Interviewer: A cysteine on one of the target's helices lies right against the nanobody, between hydrophobic and basic neighbours. The target is a DUF2200 domain-containing protein from Candidatus Cryptobacteroides sp.

Its sequence is: MAVNIFEMAFAKVYPCLIAKAERKGRTRDEVLLVTSWMTGYSPEQLEEMLLSDATYGQFLSGAPAMNPARLDVRGKVCGVQVETIEDPMMRDLRTLDKLVDELAKGWTIEKITGKRI

The starting nanobody is: QVQLVESGGGSVQAGGSLRLSCAASGNIDSALVMGWFRQGPGKEREGVASILTKTGSTYYTDSVKGRFTISQDNAKNTIYLQMNSLKPEDTAMYFCAGSDYLLGGLLDPKYYDYWGRGTQVTVSS

The predicted pose of the binder on its target:
């Protein structure tokens, strides 16, 4: 049986994204900031979620205000162009992956969040 | 870029143990997930075990739970698979794989970016 990342604990998965950015000299707060931009969760809500039993799927599906500008995020993740992903939940998962990848590559917050519909 | 080299395969009788190693050449520090996969003759490649490298969380396919253990040694850039209580149905080519991105299926080979060449495990009855 394959393990589905959406059923995994947010508290187990999200620190991997934070670590990816921190290894390149970015900060936890910057990862929280781009996540807040994408999802509408406040950094405080994200910190509370890290202490909860929420799944990664609940994190994505429960976002209070997904930013429509996130749909302008483009580029490859895992060999697939994010903008071509049809499943909304998978696209949101990969969009956050891409934002963190951009942080790790040295993009400014302004550049990452400057994309608009 | 990153090359993965598996070792530790071989032949063993049922009930025996083997320990597979996967050594990375190059910089694997960016990997978010590493996994072990296997492919028996005429079968599709299937996930065996995976590990989130930053948190140490581990995941296993049902048929190996309690018998196999995935682990990592960050100092040596090496991932291991300890295989105990081996059965003839565990006979397969075993592959190490990794990804720098968050995955939708931790035991699904289509979500892994880079792969080793494999090491053969043969379990005789």
């Amino acid at each position: 049986m394959a393990v589905n990342i959406f059923e995994m604990a947010f508290a187990k998965v999200y620190p991997c994204l934070i670590a990816k950015a921190e290894r390149k000299g970015r900060t936890r707060d910057e990862v929280l900031l781009v996540t807040s931009w994408m999802t509408g969760y406040s950094p405080e809500q994200l910190e509370e979620m890290l202490l909860s039993d929420a799944t990664y799927g609940q994190f994505l599906s429960g976002a209070p205000a997904m930013n429509p500008a996130r749909l302008d995020v483009r580029g490859k993740v895992c060999g697939v162009q994010v903008e071509t992903i049809e499943d909304p939940m998978m696209r949101d998962l990969r969009t956050l992956d891409k934002l963190v990848d951009e942080l790790a590559k040295g993009w400014t917050i302004e550049k990452i969040t400057g994309k608009r519909i | 870029q990153v090359q993965l080299v598996e070792s530790g395969g071989g032949s063993v009788q049922a009930g025996g143990s083997l320990r597979l190693s996967c050594a990375a050449s190059g910089n694997i520090d960016s990997a978010l997930v590493m996994g072990w996969f296997r492919q028996g003759p005429g079968k599709e490649r299937e996930g065996v075990a995976s590990i989130l490298t930053k948190t140490g969380s581990t995941y296993y396919t049902d048929s190996v739970k309690g018998r196999f253990t995935i682990s990592q040694d960050n100092a040596k850039n090496t991932i291991y698979l300890q295989m105990n209580s081996l059965k003839p149905e565990d006979t397969a080519m075993y592959f190490c794989a990794g990804s720098d991105y968050l995955l939708g299926g931790l035991l699904d080979p289509k979500y892994y970016d880079y792969w080793g060449r494999g090491t053969q495990v043969t379990v005789s009855s």

Numbering runs sequentially along each chain, with no antibody scheme. What kind of evidence do we have?

Designer: Structures and binding changes alike are computed, not measured. That cysteine, target C16, meets the binder's CDR1 and CDR2. Each variant is compared with the parent sequence, the best design so far.

Interviewer: How does S57→G/L102→M/D113→Y fare?

Designer: It comes out behind in the prediction, with no reliable pose. Binder S57 and D113 only graze the target, but L102 in CDR3 nestles against target I5, V13 and L17. Flexible methionine may fill that hydrophobic pocket less well.

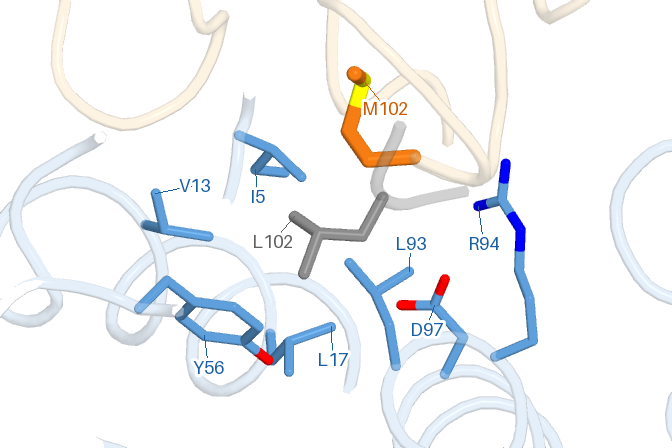
L102→M is overlaid on the parent's pose near target I5, V13 and L17, with the old side chain gray, the new orange and target residues blue. In every panel, a dashed line is a polar contact in that particular model; the text goes by what most predictions agree on, which may be fewer bonds.

Interviewer: And Y101→R/L103→W?

Designer: It is expected to be a weaker binder, and its placement is uncertain. In the parent, Y101 rests on target V77, C78 and D101. Arginine gives up that ring, while tryptophan adds bulk where L103 makes little contact.

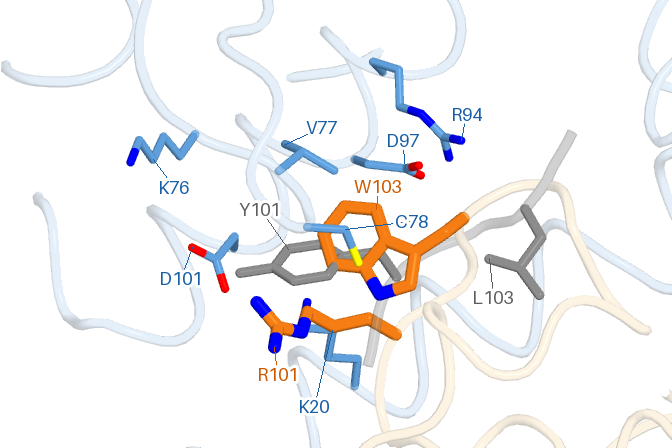
Y101→R/L103→W is shown with target V77, C78, R94 and D101.

Interviewer: What about S30→D/L102→H?

Designer: That pair is predicted to diminish binding, without a dependable pose. S30 in CDR1 only brushes target R23, so I suspect the polar histidine, placed among the target's aliphatic side chains.

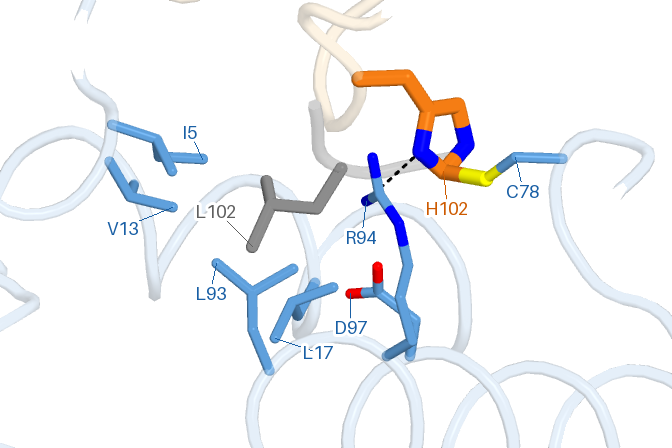
L102→H is shown with target I5, V13 and L17.

Interviewer: What does K54→A/L107→F do?

Designer: It is expected to enhance affinity and becomes the parent sequence. In CDR2, alanine keeps the lysine's contact with target C16 but loses A19. F107 lies on target V3 as leucine did, and binder Y101 gains target D97. Removing a positive charge near a basic helix may help, though neither change is isolated.

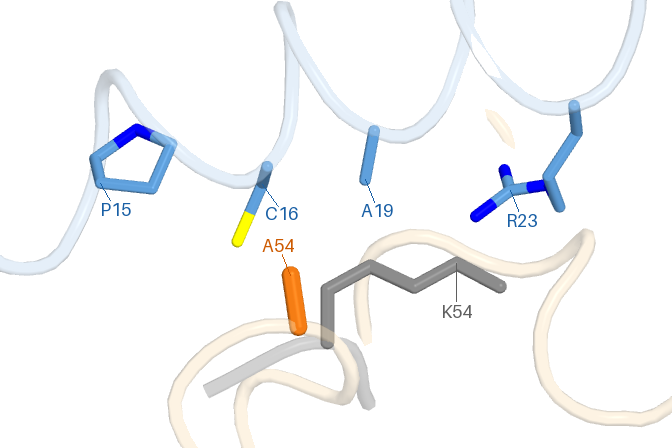
K54→A is shown with target C16, A19 and R23.

Interviewer: Next is L32→I/F107→S.

Designer: Predicted binding is about the same, so the parent stays. Isoleucine in CDR1 preserves the contacts with target C16 and K20. Serine lets go of target V3 and just skims M1, which suggests the ring at 107 is dispensable.

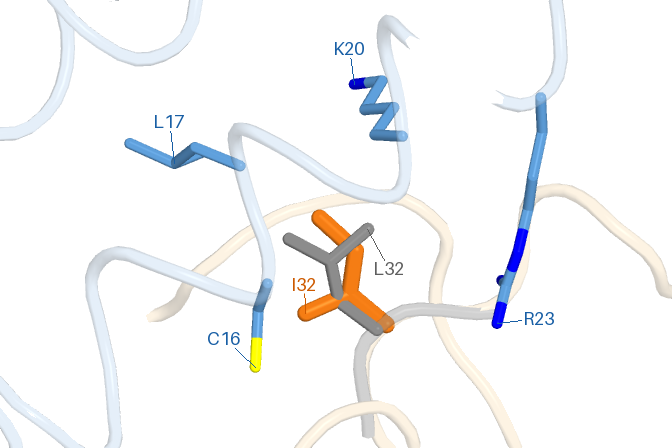
L32→I is shown with target C16 and K20.

Interviewer: And S30→K/D100→L/Y101→F?

Designer: They come out level in the prediction. K30 leans on target R23, while binder L102 loses target Y56. Position 100 hydrogen-bonds to target K20 through its backbone, which leucine can do too. F101 keeps the tyrosine's contacts, so the hydroxyl seems optional.

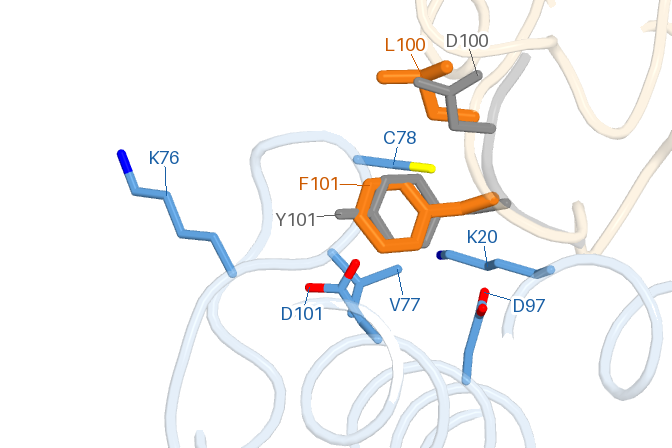
Y101→F/D100→L is shown with target K20, V77, C78 and D101.

Interviewer: How about L32→M/L102→Y/L106→M?

Designer: A much weaker binder is expected, with no trustworthy pose. Three leucines go at once: L32 on target C16 and K20, L102 in the pocket, and L106 on target V3 and M8. Tyrosine may be too large for the pocket, but any of them could contribute.

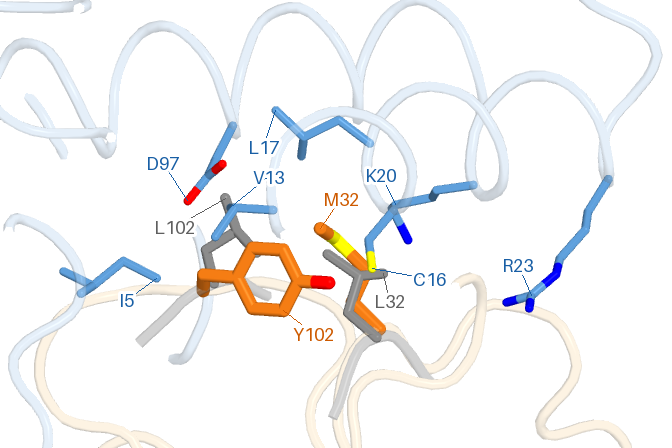
L102→Y/L32→M is shown with target I5, V13, C16, L17 and K20.

Interviewer: What happens with L32→R/S57→N/Y101→L?

Designer: It falls far behind in the prediction, and the pose is unresolved. Arginine would bring a positive charge beside target K20, and leucine removes the ring from target V77 and C78. S57, which touches target K12 in the parent, changes as well.

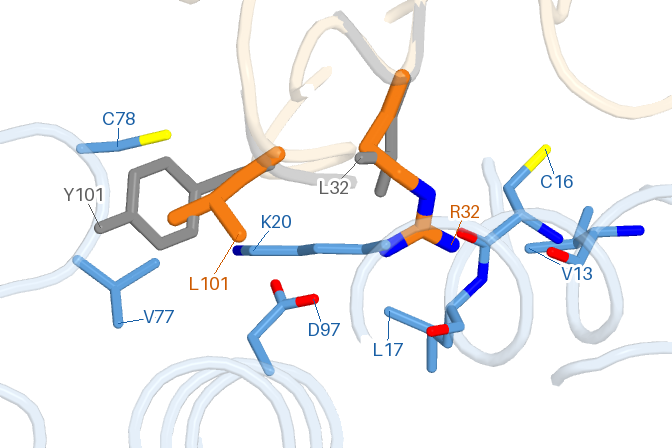
Y101→L/L32→R is overlaid on the parent's pose near target C16, K20, V77 and C78.

Interviewer: And S30→D/D100→E?

Designer: Expected affinity is essentially unchanged. D30 forms a salt bridge with target K24, and E100 retains the backbone bond to target K20. An exposed ion pair competes with water, which may be why it adds little.

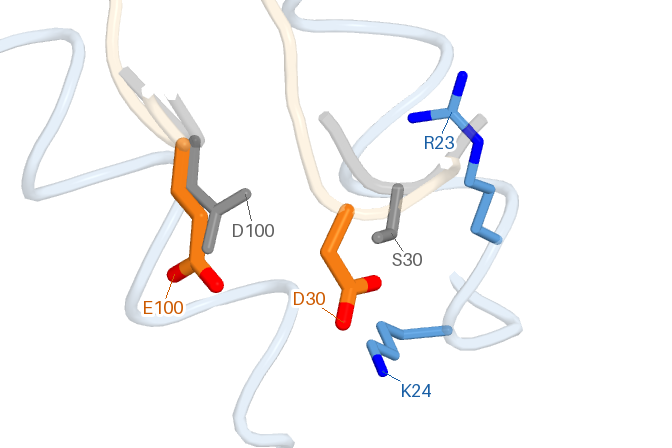
D100→E/S30→D is shown with target R23 and K24.

Interviewer: What of S30→G/L102→F/G104→R?

Designer: This is expected to reduce affinity, and no clear pose emerges. Glycine removes little contact at 30. Phenylalanine could crowd the pocket, however, and arginine needs room where G104 passes close to target I5, M90 and R94.

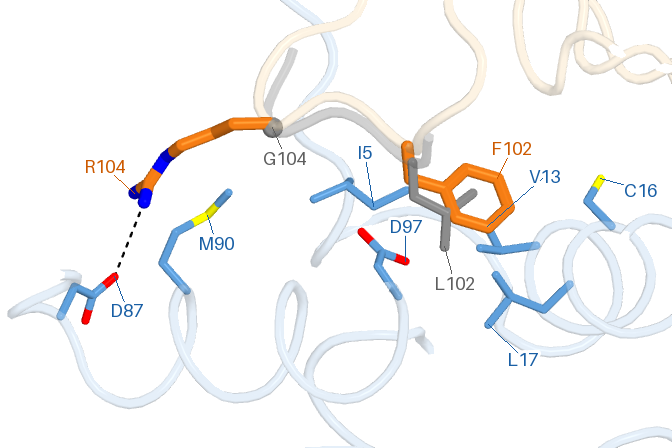
L102→F/G104→R is shown with target I5, V13, L17 and M90.

Interviewer: Then D100→L/L102→Y/G104→D?

Designer: It is predicted to diminish binding sharply, with the placement in doubt. L100 was tolerated earlier, so the likelier causes are tyrosine in the pocket or a charge near target I5 and M90.

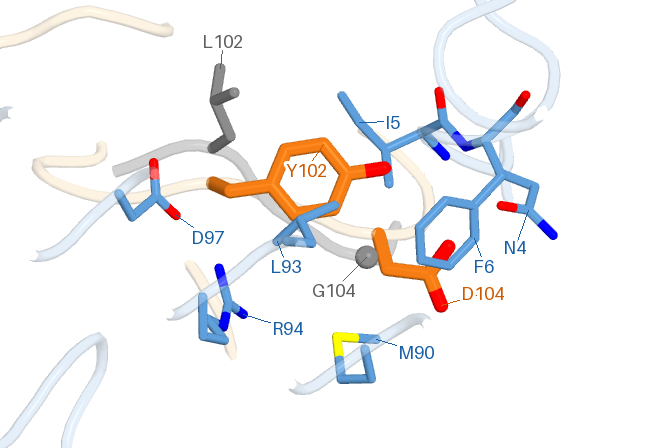
L102→Y/G104→D is overlaid on the parent's pose near target I5, M90 and R94.

Interviewer: How does L52→Q/T55→Y/L102→Y compare?

Designer: It comes out far behind in the prediction, lacking a credible pose. Besides altering the pocket residue, it puts polar glutamine where L52 covers target M8, V13 and C16. It also removes T55, which hydrogen-bonds to the backbone of target K12.

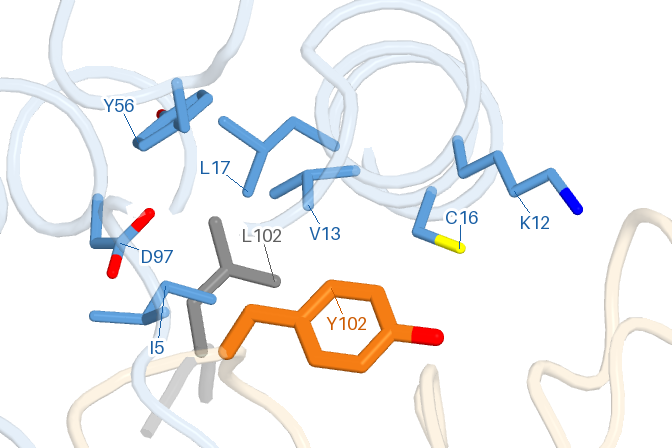
L102→Y is shown with target I5, V13, L17 and Y56.

Interviewer: And L52→F/S99→N/L102→F?

Designer: Expect a far weaker binder, again with an uncertain pose. S99 hardly reaches target C78, while both leucines sit on hydrophobic surface. Another loss with a ring at 102 hints at limited space there.

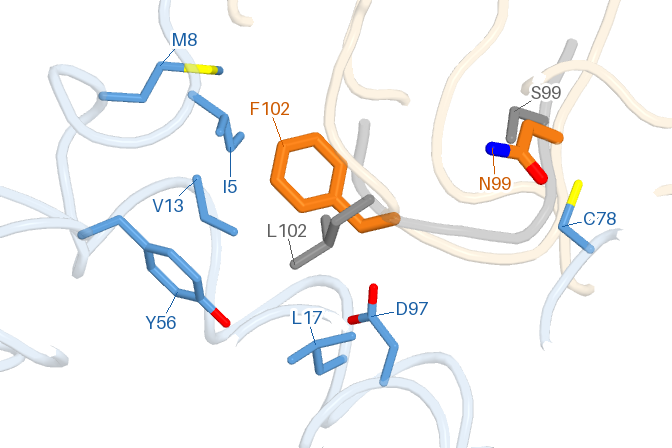
L102→F/S99→N is shown with target I5, V13, L17 and C78.

Interviewer: What about L52→F/G104→S?

Designer: Predicted binding holds steady. F52 covers the same target M8, V13 and C16, S104 meets target M90, and the backbone of binder A31 gains a bond to target R23. So F52 alone probably doesn't explain the previous loss.

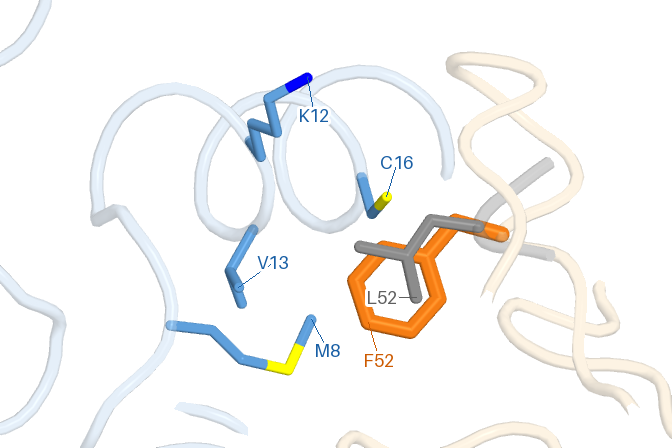
L52→F is shown with target M8, V13 and C16.

Interviewer: And L52→R/Y59→D/G105→A?

Designer: The variant is expected to reduce affinity, and its pose is unreliable. L52 and Y59 both touch target M8, and charges likely suit that nonpolar patch poorly. G105 only grazes target V3.

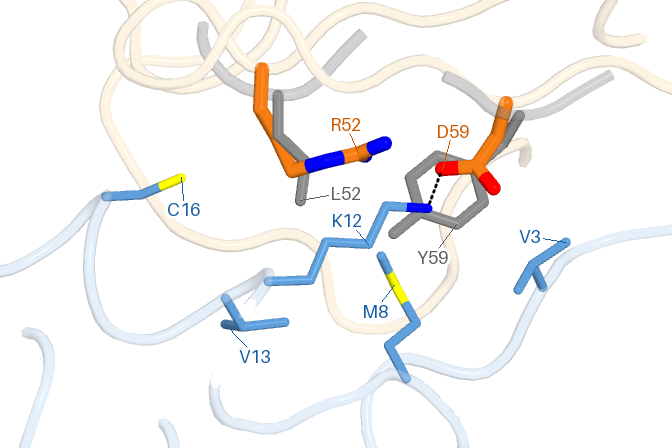
L52→R/Y59→D is shown with target V3, M8, V13 and C16.

Interviewer: How does S30→D/L32→I/L103→G do?

Designer: It is predicted to boost binding and becomes the parent sequence. D30 pairs with target K24, I32 holds target C16 and K20, and binder T55 loses its hydrogen bond. Both CDR1 changes appeared in neutral variants, so glycine may help by letting CDR3 settle. Its contacts stay faint, though, and don't explain the gain.

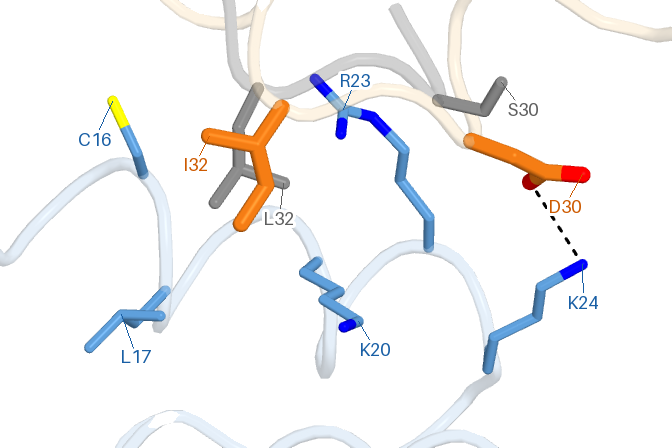
L32→I/S30→D is shown with target C16, K20 and K24.

Interviewer: What does V33→I/G105→F/Y111→N bring?

Designer: A much stronger binder is expected, and all three changes are kept. F105 packs against target N4 and M90, where glycine offered no side chain. N111 gives up the tyrosine's packing on target M90 and R94, instead touching C78 and hydrogen-bonding to R94. Position 33 has no lasting target contact either way.

Elsewhere, binder T55 regains its bond, L102 touches target D97, and the G103 backbone bonds to target R94. The new ring may take over M90 while asparagine supplies a polar partner, but the credit is shared.

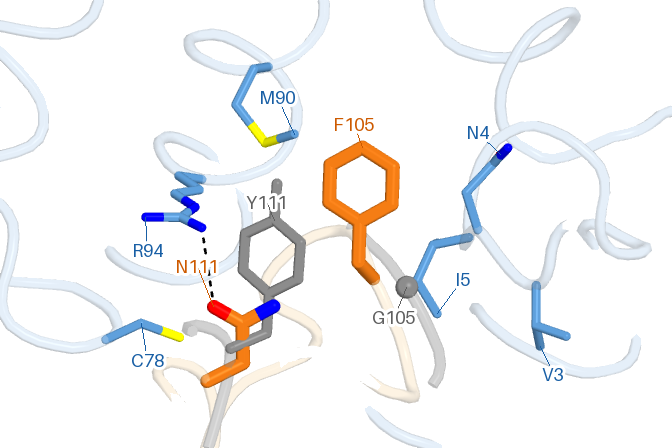
Y111→N/G105→F is shown with target N4, C78, M90 and R94.

Interviewer: Which design is best overall?

Designer: That one, carrying S30→D/L32→I/V33→I/K54→A/L103→G/G105→F/L107→F/Y111→N. It comes out far ahead of the start in the prediction, with a confidently modelled interface in which D30 now pairs with target R23.

Its sequence is: QVQLVESGGGSVQAGGSLRLSCAASGNIDDAIIMGWFRQGPGKEREGVASILTATGSTYYTDSVKGRFTISQDNAKNTIYLQMNSLKPEDTAMYFCAGSDYLGGFLFDPKNYDYWGRGTQVTVSS

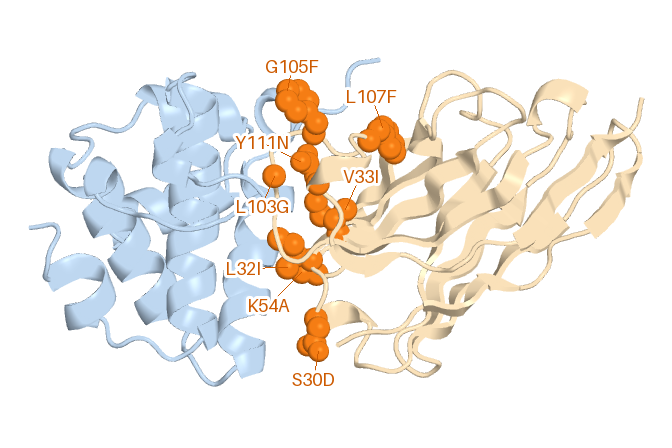
The final complex shows the target in pale blue, the binder in pale orange and side chains that differ from the start as orange spheres.

Interviewer: So what does this target want from a binder?

Designer: The predictions favor leucine at binder 102, in the pocket of target I5, V13 and L17. Every variant replacing it falls behind, though always with other changes. They also favor a ring at 101 over target V77 and C78, and hydrophobic side chains at 32, 52 and 106 along target C16, M8 and V3. The best design adds glycine at 103, phenylalanine at 105 against target M90, and asparagine at 111 beside target R94, while positions 30, 100 and 107 are more forgiving. The predictions argue against rings or polar groups at 102, and against charges at 32, 52, 59 or 104.